# Exploring a nanobody's interface with a MIP18 family-like protein

The target is a MIP18 family-like domain-containing protein from Chloroflexota, possibly a single domain of it. The site combines helices and neighboring loops, with hydrophobic side chains lying near charged ones.

Target sequence: MVDAGQLRSAILEKMATVIDPESGVDVVRMRLIEDLAVDDAGRVSYTFRPSSAFCPIAVPLADAIQRAVAEVPGVASQEVQIIGFALSEELAAALKQAIEEKLRQVKGKAGEEPPSAKE

Starting nanobody: QVQLVESGGGLVQAGGSLRLSCAASGITSPPYYMGWYRQAPGKERELVAGIYIEYDITYYADSVKGRFTISRDNAKNTVYLQMNSLKPEDTAVYYCAAILDPDNLGPYWGQGTQVTVSS

Computed backbone of the complex, before any changes:
Amino acid sequence: MVDAGQLRSAILEKMATVIDPESGVDVVRMRLIEDLAVDDAGRVSYTFRPSSAFCPIAVPLADAIQRAVAEVPGVASQEVQIIGFALSEELAAALKQAIEEKLRQVKGKAGEEPPSAKE
Amino acid sequence: QVQLVESGGGLVQAGGSLRLSCAASGITSPPYYMGWYRQAPGKERELVAGIYIEYDITYYADSVKGRFTISRDNAKNTVYLQMNSLKPEDTAVYYCAAILDPDNLGPYWGQGTQVTVSS
Repeated sequence: MVDAGQLRSAILEKMATVIDPESGVDVVRMRLIEDLAVDDAGRVSYTFRPSSAFCPIAVPLADAIQRAVAEVPGVASQEVQIIGFALSEELAAALKQAIEEKLRQVKGKAGEEPPSAKE
Repeated sequence: QVQLVESGGGLVQAGGSLRLSCAASGITSPPYYMGWYRQAPGKERELVAGIYIEYDITYYADSVKGRFTISRDNAKNTVYLQMNSLKPEDTAVYYCAAILDPDNLGPYWGQGTQVTVSS
């Protein structure tokens, strides 16, 4: 159980450390993050709108944002939507799949099971 | 220091094939992402195909699915774009892009190579 208001503020502060390389300004001041919501279980959702529809950094920038949010104590999960990019649904699905794979690897190494629990 | 060198463009008749190559030099480890983008006259640059080497995930624009294939040779830090069943609307300057890691988003771009598909 977390204080969702305090967690939301901590997430915003952490997101502000991620710099959009096109502008040199953090992603929060650039208004690239929309609809940030946090619940009492530490479930986080937000929308990422890249600054350009064909910005080649959209996915790795979204990855950088997700990695930064995951470092905030109390964050249990993230649901990210990418909009304003020609392949937003496909890219968001790919990011979600990649994050889920990394989470499975981390949980498989939590000390109760050997690495690569499935063999 | 980091350089992307593209090759393989040219003039081809509709229905033909071309293979583009992009070699990355001046790097010490495989990039996080490499991808192909294109820009036709009067249009914005768009993604054609990309590979997130970090996750081994490939993506294609809907307009090229089934016709184009991206592949890589990590030993040479090179990505390829096999373009089959070419159409006049595939005419564009094709650019290679690379992103080294989420903390160094760049991006790095090649100079582009012209692909012209005649009817």

Every structure and binding outcome described here was computed, not measured. Residues are numbered sequentially along each chain, without an antibody numbering scheme. Replacements were always in the nanobody, and each candidate was built on and compared with the running best, initially the starting design.

## Ile99 to Leu, Leu105 to Tyr, Gly106 to Ala

In CDR3, Ile99 rested on target Ile57 and Pro60, Leu105 lay against target Pro21, Pro60 and Leu61, and Gly106 grazed Pro21. The candidate was predicted to bind more weakly. With no reliable binding pose, the cause was unclear, though tyrosine may have suited that hydrophobic patch poorly.

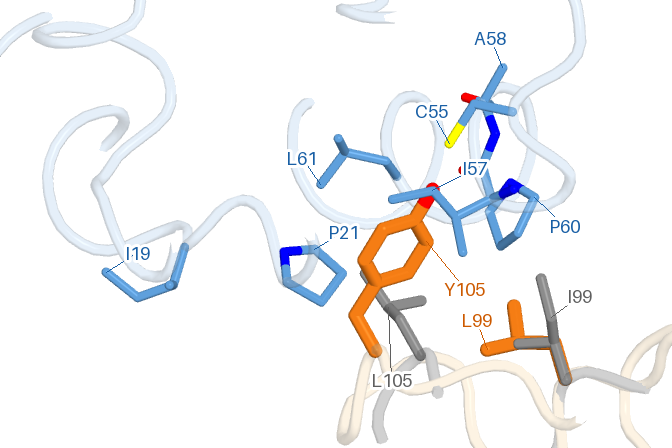
Leu105 to Tyr and Ile99 to Leu, overlaid on the earlier pose, with old side chains gray, new ones orange and target residues, including Pro21, Ile57 and Pro60, blue. These views use one predicted model apiece and draw its polar contacts as dashes; only those that persist from model to model count as bonds in the text.

## Tyr52 to Trp, Tyr59 to Arg, Ile99 to Tyr

CDR2's Tyr52 and Tyr59 touched target Val59 and Leu91 respectively, while Ile99 met target Ile57 and Pro60. Predicted affinity was lower, and the placement was uncertain. Added bulk, or a charge beside leucine, could have been responsible.

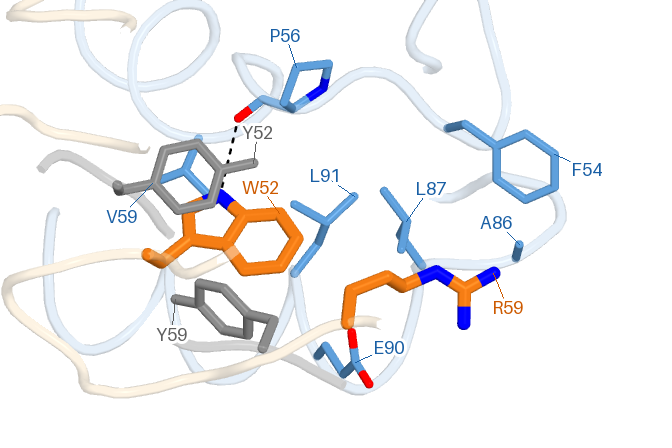
Tyr52 to Trp and Tyr59 to Arg near target Val59 and Leu91.

## Tyr33 to Val, Tyr55 to Asp, Tyr59 to Asn

Tyr33 in CDR1 brushed target Pro56, and Tyr59 contacted target Leu91. Tyr55 in CDR2 hydrogen-bonded to target Asp63 and Arg67 and leaned on Ala98 and Lys102. This combination came out behind in the prediction, without a dependable pose. Shedding these aromatic rings plausibly sacrificed packing.

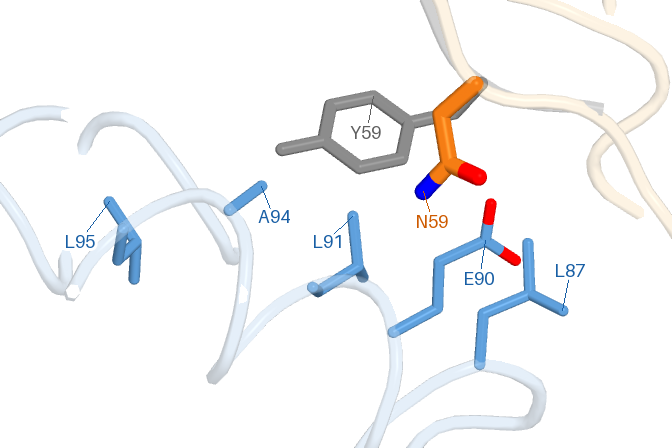
Tyr59 to Asn, overlaid on the earlier pose, near target Leu87 and Leu91.

## Tyr33 to Ile, Tyr55 to Phe, Ala97 to Leu

Tyr33 skimmed target Pro56, Tyr55 bonded to target Asp63 and Arg67, and CDR3's Ala97 had no consistent contact. Predicted binding was weaker, with the complex poorly defined. Phenylalanine lacks tyrosine's hydrogen-bonding hydroxyl, one possible reason.

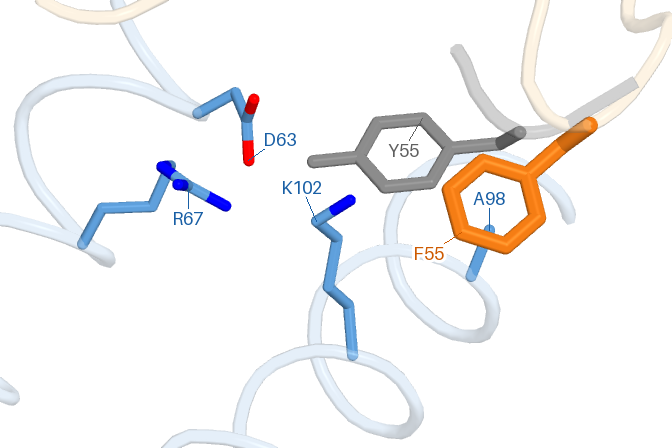
Tyr55 to Phe near target Asp63 and Arg67.

## Tyr33 to Leu, Tyr55 to Arg, Pro102 to Tyr

Tyr33 lay at the edge of target Pro56, while Tyr55 and CDR3's Pro102 both touched target Arg67. The candidate fell behind in the prediction and had no trustworthy pose. Arg55 might have repelled the target's Arg67 and Lys102.

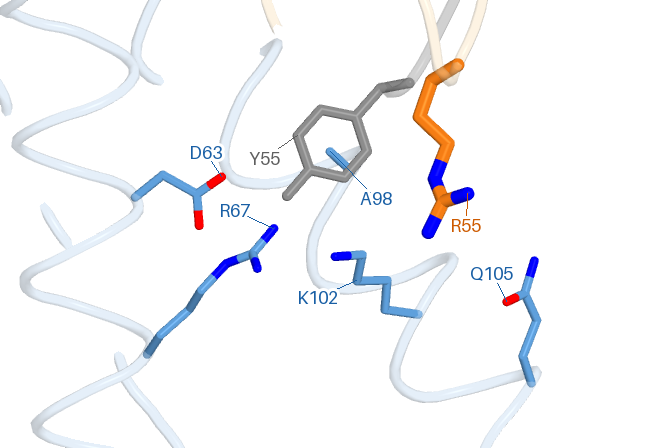
Tyr55 to Arg, overlaid on the earlier pose, near target Asp63, Arg67 and Lys102.

## Tyr33 to Phe, Tyr55 to Phe, Ile99 to Arg

Tyr33 grazed target Pro56, Tyr55 linked target Asp63 and Arg67, and Ile99 sat on target Ile57 and Pro60. Again predicted affinity was lower and the pose unresolved. Besides removing hydroxyls, these replacements probably put a charge against nonpolar surface.

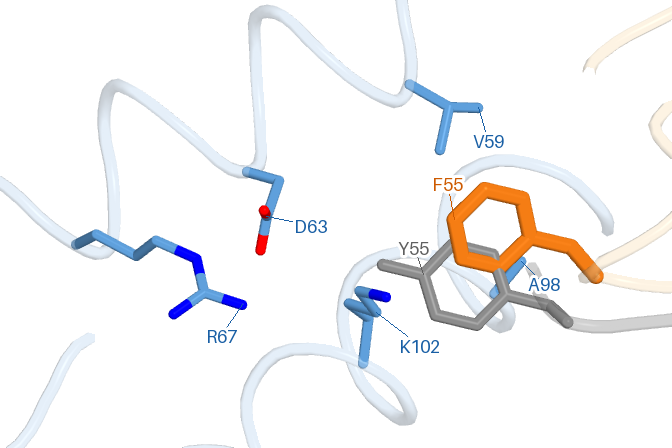
Tyr55 to Phe beside target Asp63, Arg67 and Ala98.

## Tyr32 to Asn, Tyr59 to Lys, Pro107 to Phe

CDR1's Tyr32 rested on target Pro60 and hydrogen-bonded to Asp63. Tyr59 touched target Leu91, and CDR3's Pro107 touched target Ile57. The nanobody was predicted to bind more weakly. No convincing pose emerged, so the loss of tyrosine packing was only a tentative explanation.

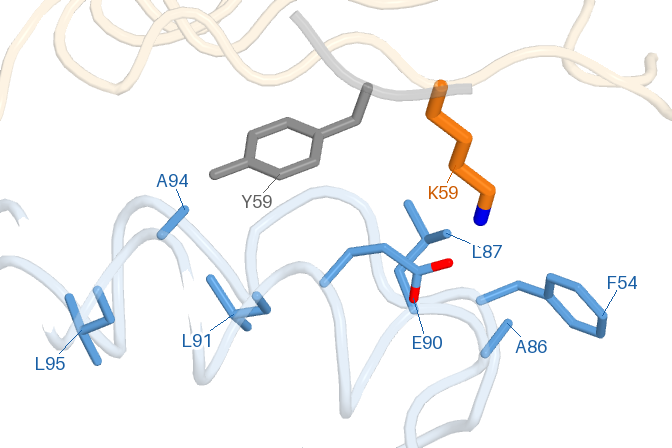
Tyr59 to Lys near target Leu87, Glu90 and Leu91.

## Tyr52 to Ile, Pro107 to Leu

Tyr52 lay against target Val59, and Pro107 against target Ile57. Predicted binding was much stronger, making this candidate the running best.

Ile52 kept the Val59 contact, while Leu107 covered target Pro56 as well as Ile57. Packing on target Asp63 passed from Tyr32 to Tyr55. Branched aliphatic side chains probably fitted these nonpolar surfaces well, although neither replacement was tested alone.

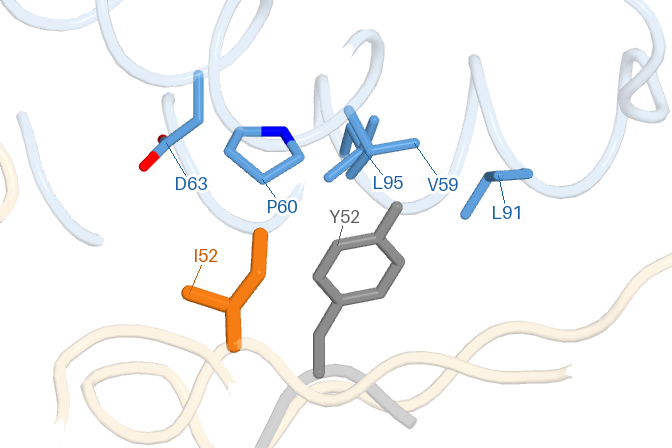
Tyr52 to Ile near target Val59, Pro60 and Asp63.

## Tyr55 to His, Ile99 to Thr

Tyr55 bonded to target Asp63 and Arg67 and packed against Asp63, Ala98 and Lys102. Ile99 touched target Pro60. The candidate came out far behind in the prediction.

His55 retained the Asp63 bond and Ala98 contact but lost Arg67 and Lys102, and Thr99 made no lasting contact. Ile52 gained packing on target Asp63, apparently too little to compensate for the smaller side chains.

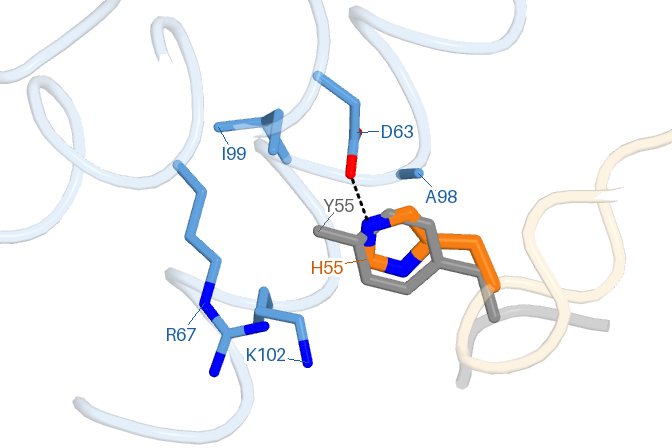
Tyr55 to His near target Asp63, Arg67, Ala98 and Lys102.

## Tyr55 to His, Ile57 to Trp, Tyr59 to Met

In CDR2, Tyr55 bridged target Asp63 and Arg67, Ile57 scarcely reached target Ala94 and Ala98, and Tyr59 lay on target Val59 and Leu91. This candidate was predicted to bind more tightly and became the running best.

Trp57 spread across target Val59, Asp63, Ala94, Leu95 and Ala98 and hydrogen-bonded to Asp63, while His55 bonded to Arg67. Flexible Met59 lay along target Val59, Leu87, Glu90, Leu91 and Ala94. Tyr32 gained a bond to the target's Pro60 backbone, though Glu54 lost its salt bridge to target Lys102.

His55 had also appeared in the preceding candidate, so its value seemed to depend on context. Tryptophan, with a broad ring and a hydrogen-bond donor, may have taken over work that Tyr55 once did.

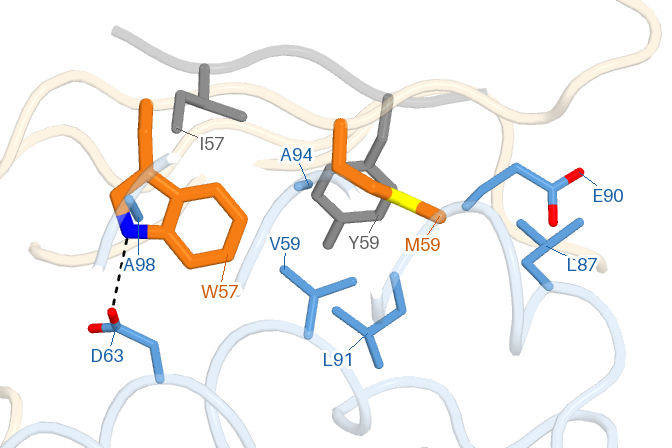
Ile57 to Trp and Tyr59 to Met near target Val59, Asp63, Leu91 and Ala94.

## His55 to Lys, Leu105 to Phe

His55 hydrogen-bonded to target Arg67, and Leu105 contacted target Pro21, Leu61 and Ala64. Predicted affinity was much lower.

Lys55 formed a salt bridge with target Asp63 but sat close to positively charged Arg67, and Trp57 lost its own Asp63 bond. Phe105 exchanged target Ala64 for Ile57, and framework contacts with target Leu87 and Glu90 disappeared. Repulsion and disturbed neighboring contacts may have outweighed the new salt bridge.

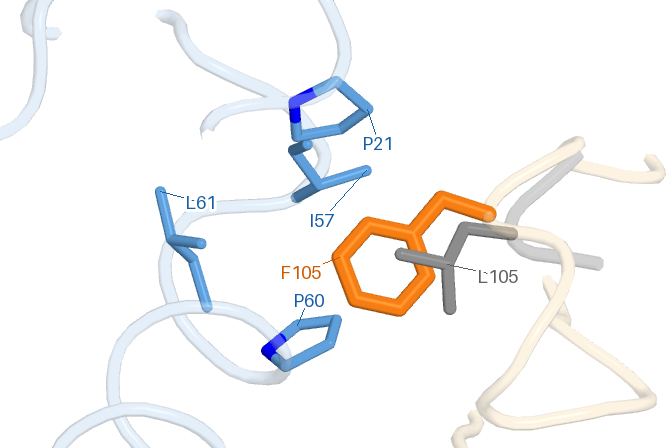
Leu105 to Phe near target Pro21, Ile57 and Leu61, with the old binder overlaid on the new pose.

## Tyr33 to Arg, Pro102 to Tyr, Leu105 to Ser

Tyr33 now packed against target Val59 and Pro60, Pro102 brushed target Arg67, and Leu105 met target Pro21, Leu61 and Ala64. The candidate was predicted to bind far more weakly and lacked a reliable pose. Arginine and serine were probably poor partners for those hydrophobic surfaces.

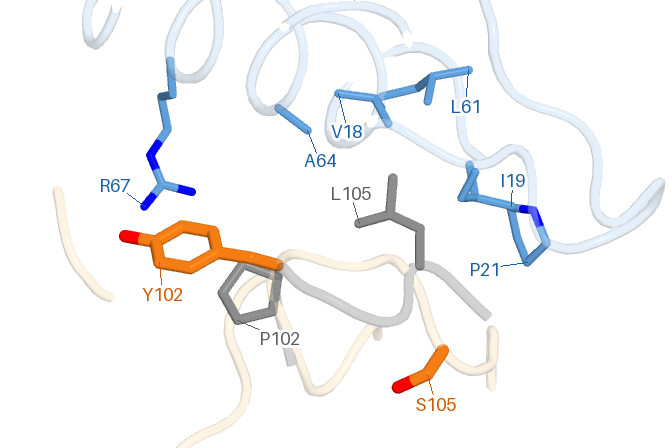
Leu105 to Ser and Pro102 to Tyr, overlaid on the earlier pose, near target Pro21, Leu61 and Arg67.

## Thr58 to Val, Ile99 to Thr, Gly106 to Ala

Thr58 in CDR2 grazed target Ala94, Ile99 rested on target Pro60, and Gly106 skimmed target Pro21. The combination came out ahead in the prediction and was carried forward as the running best.

Each new side chain only brushed the same partner, while Tyr32 regained packing on target Asp63. These contacts did little to explain the gain. Thr99 and Ala106 had each appeared in candidates predicted to be weaker, so neither could be called beneficial alone.

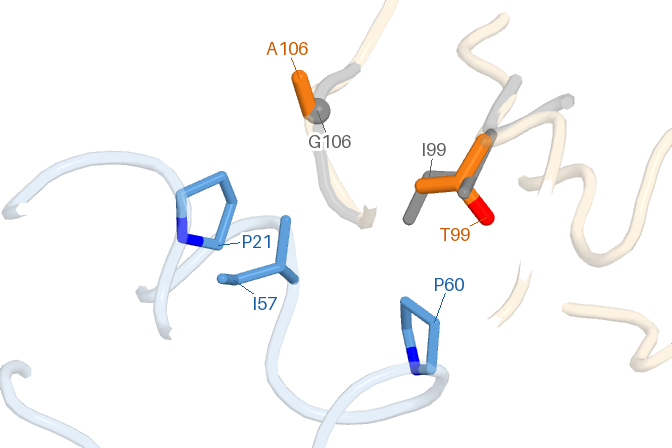
Ile99 to Thr and Gly106 to Ala near target Pro21, Ile57 and Pro60.

## Tyr32 to Phe, Ile52 to Thr, Pro102 to Leu

Tyr32 hydrogen-bonded to target Asp63 and the backbone of Pro60 and Ala64. Ile52 packed against Asp63, and Pro102 lightly touched target Ala64 and Arg67. Predicted binding was far weaker.

The pose shifted. Phe32 still packed but made no hydrogen bonds, and Thr52 hardly reached Asp63. Leu102 settled against Ala64 and Arg67, but Glu54 lost a salt bridge to Arg67, and contacts with target Phe54 and Leu91 were lost. Tyr32's hydroxyl may have helped hold the nanobody in position.

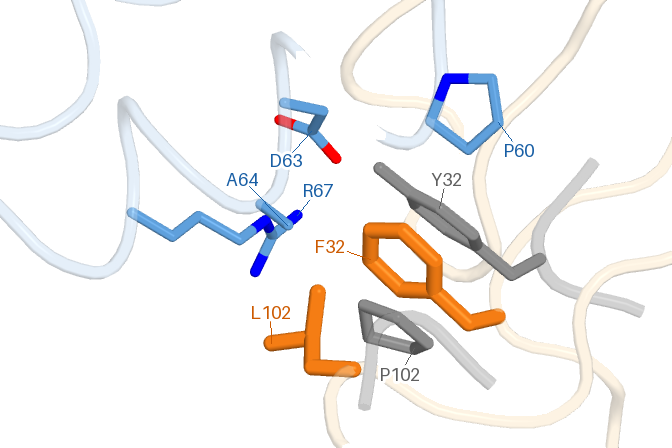
Tyr32 to Phe and Pro102 to Leu near target Pro60, Asp63, Ala64 and Arg67.

## Pro102 to Leu, Leu105 to Tyr

Pro102 skirted target Ala64 and Arg67, while Leu105 nestled against target Pro21, Pro60 and Leu61. Predicted affinity was lower.

Leu102 only grazed Ala64, and Tyr105 touched Pro21 and Ala64 but left Pro60 and Leu61. Tyr32 also lost its bonds to the target backbone, suggesting that changes in CDR3 could unsettle CDR1.

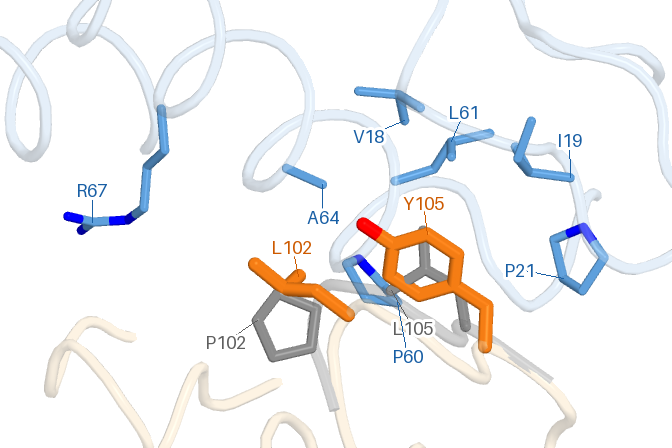
Leu105 to Tyr and Pro102 to Leu near target Pro21, Pro60, Leu61 and Ala64.

## His55 to Glu, Leu105 to Trp, Leu107 to Phe

His55 bonded to target Arg67, Leu105 met target Pro21, Pro60 and Leu61, and Leu107 covered target Pro56 and Ile57. The candidate landed far behind in the prediction, with no dependable pose. The larger rings may have crowded the interface, or Glu55 may have repelled target Asp63.

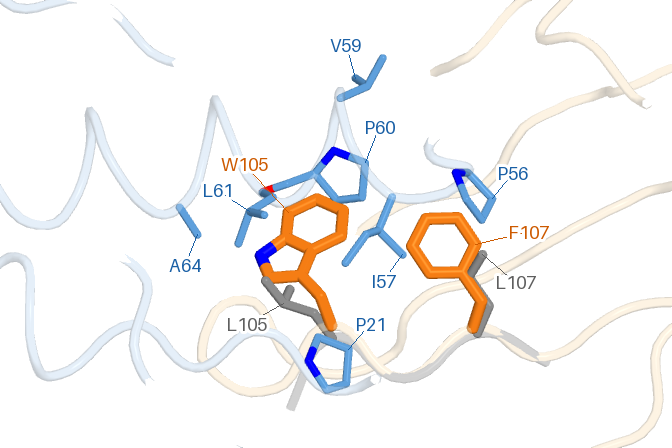
Leu105 to Trp and Leu107 to Phe, overlaid on the earlier pose, near target Pro21, Pro56, Ile57 and Leu61.

## The resulting nanobody

The overall best carried Ile52, His55, Trp57, Val58, Met59, Thr99, Ala106 and Leu107. It was predicted to bind far more tightly than the start, with a confidently modelled interface.

Final sequence: QVQLVESGGGLVQAGGSLRLSCAASGITSPPYYMGWYRQAPGKERELVAGIIIEHDWVMYADSVKGRFTISRDNAKNTVYLQMNSLKPEDTAVYYCAATLDPDNLALYWGQGTQVTVSS

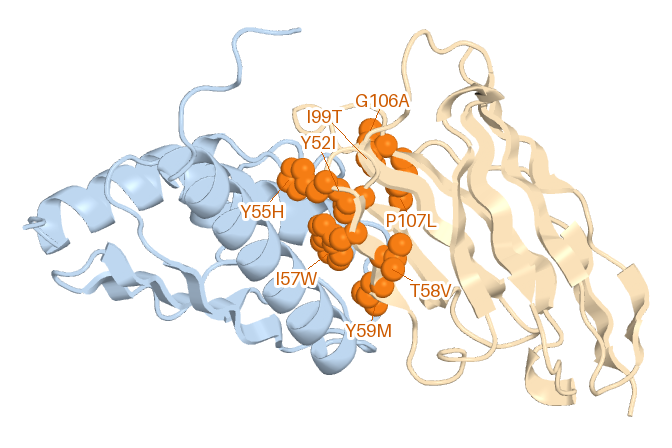
The whole final complex, with the target pale blue, the nanobody pale orange and side chains differing from the start as orange spheres.

## What this target wants from a binder

The predictions favored broad hydrophobic coverage secured by hydrogen bonds, although replacements were always tested in combination. In CDR2, that meant compact Ile52, a large ring at 57 spanning target Val59, Leu95 and Ala98 while bonding to Asp63, and flexible Met59 along target Leu87 and Leu91. Beside Trp57, His55 and Glu54 engaged target Arg67.

In CDR1, the models favored keeping Tyr32, which bonded to Asp63 and the target backbone, and Tyr33 over target Val59 and Pro60. In CDR3, they favored leucine at 105 for target Pro21, Pro60 and Leu61, and at 107 for target Pro56 and Ile57. Framework residues completed the interface, with Tyr37 and Trp109 on target Pro56, Glu44 and Glu46 on target Phe54, and Leu47 on target Leu87.

The predictions argued against lysine, arginine or acidic side chains at nanobody position 55, near oppositely charged target residues. They also disfavored combinations that replaced Tyr32, Tyr33 or Pro102, put aromatic rings at 105 or 107, or introduced charged or small polar residues at 59 or 105.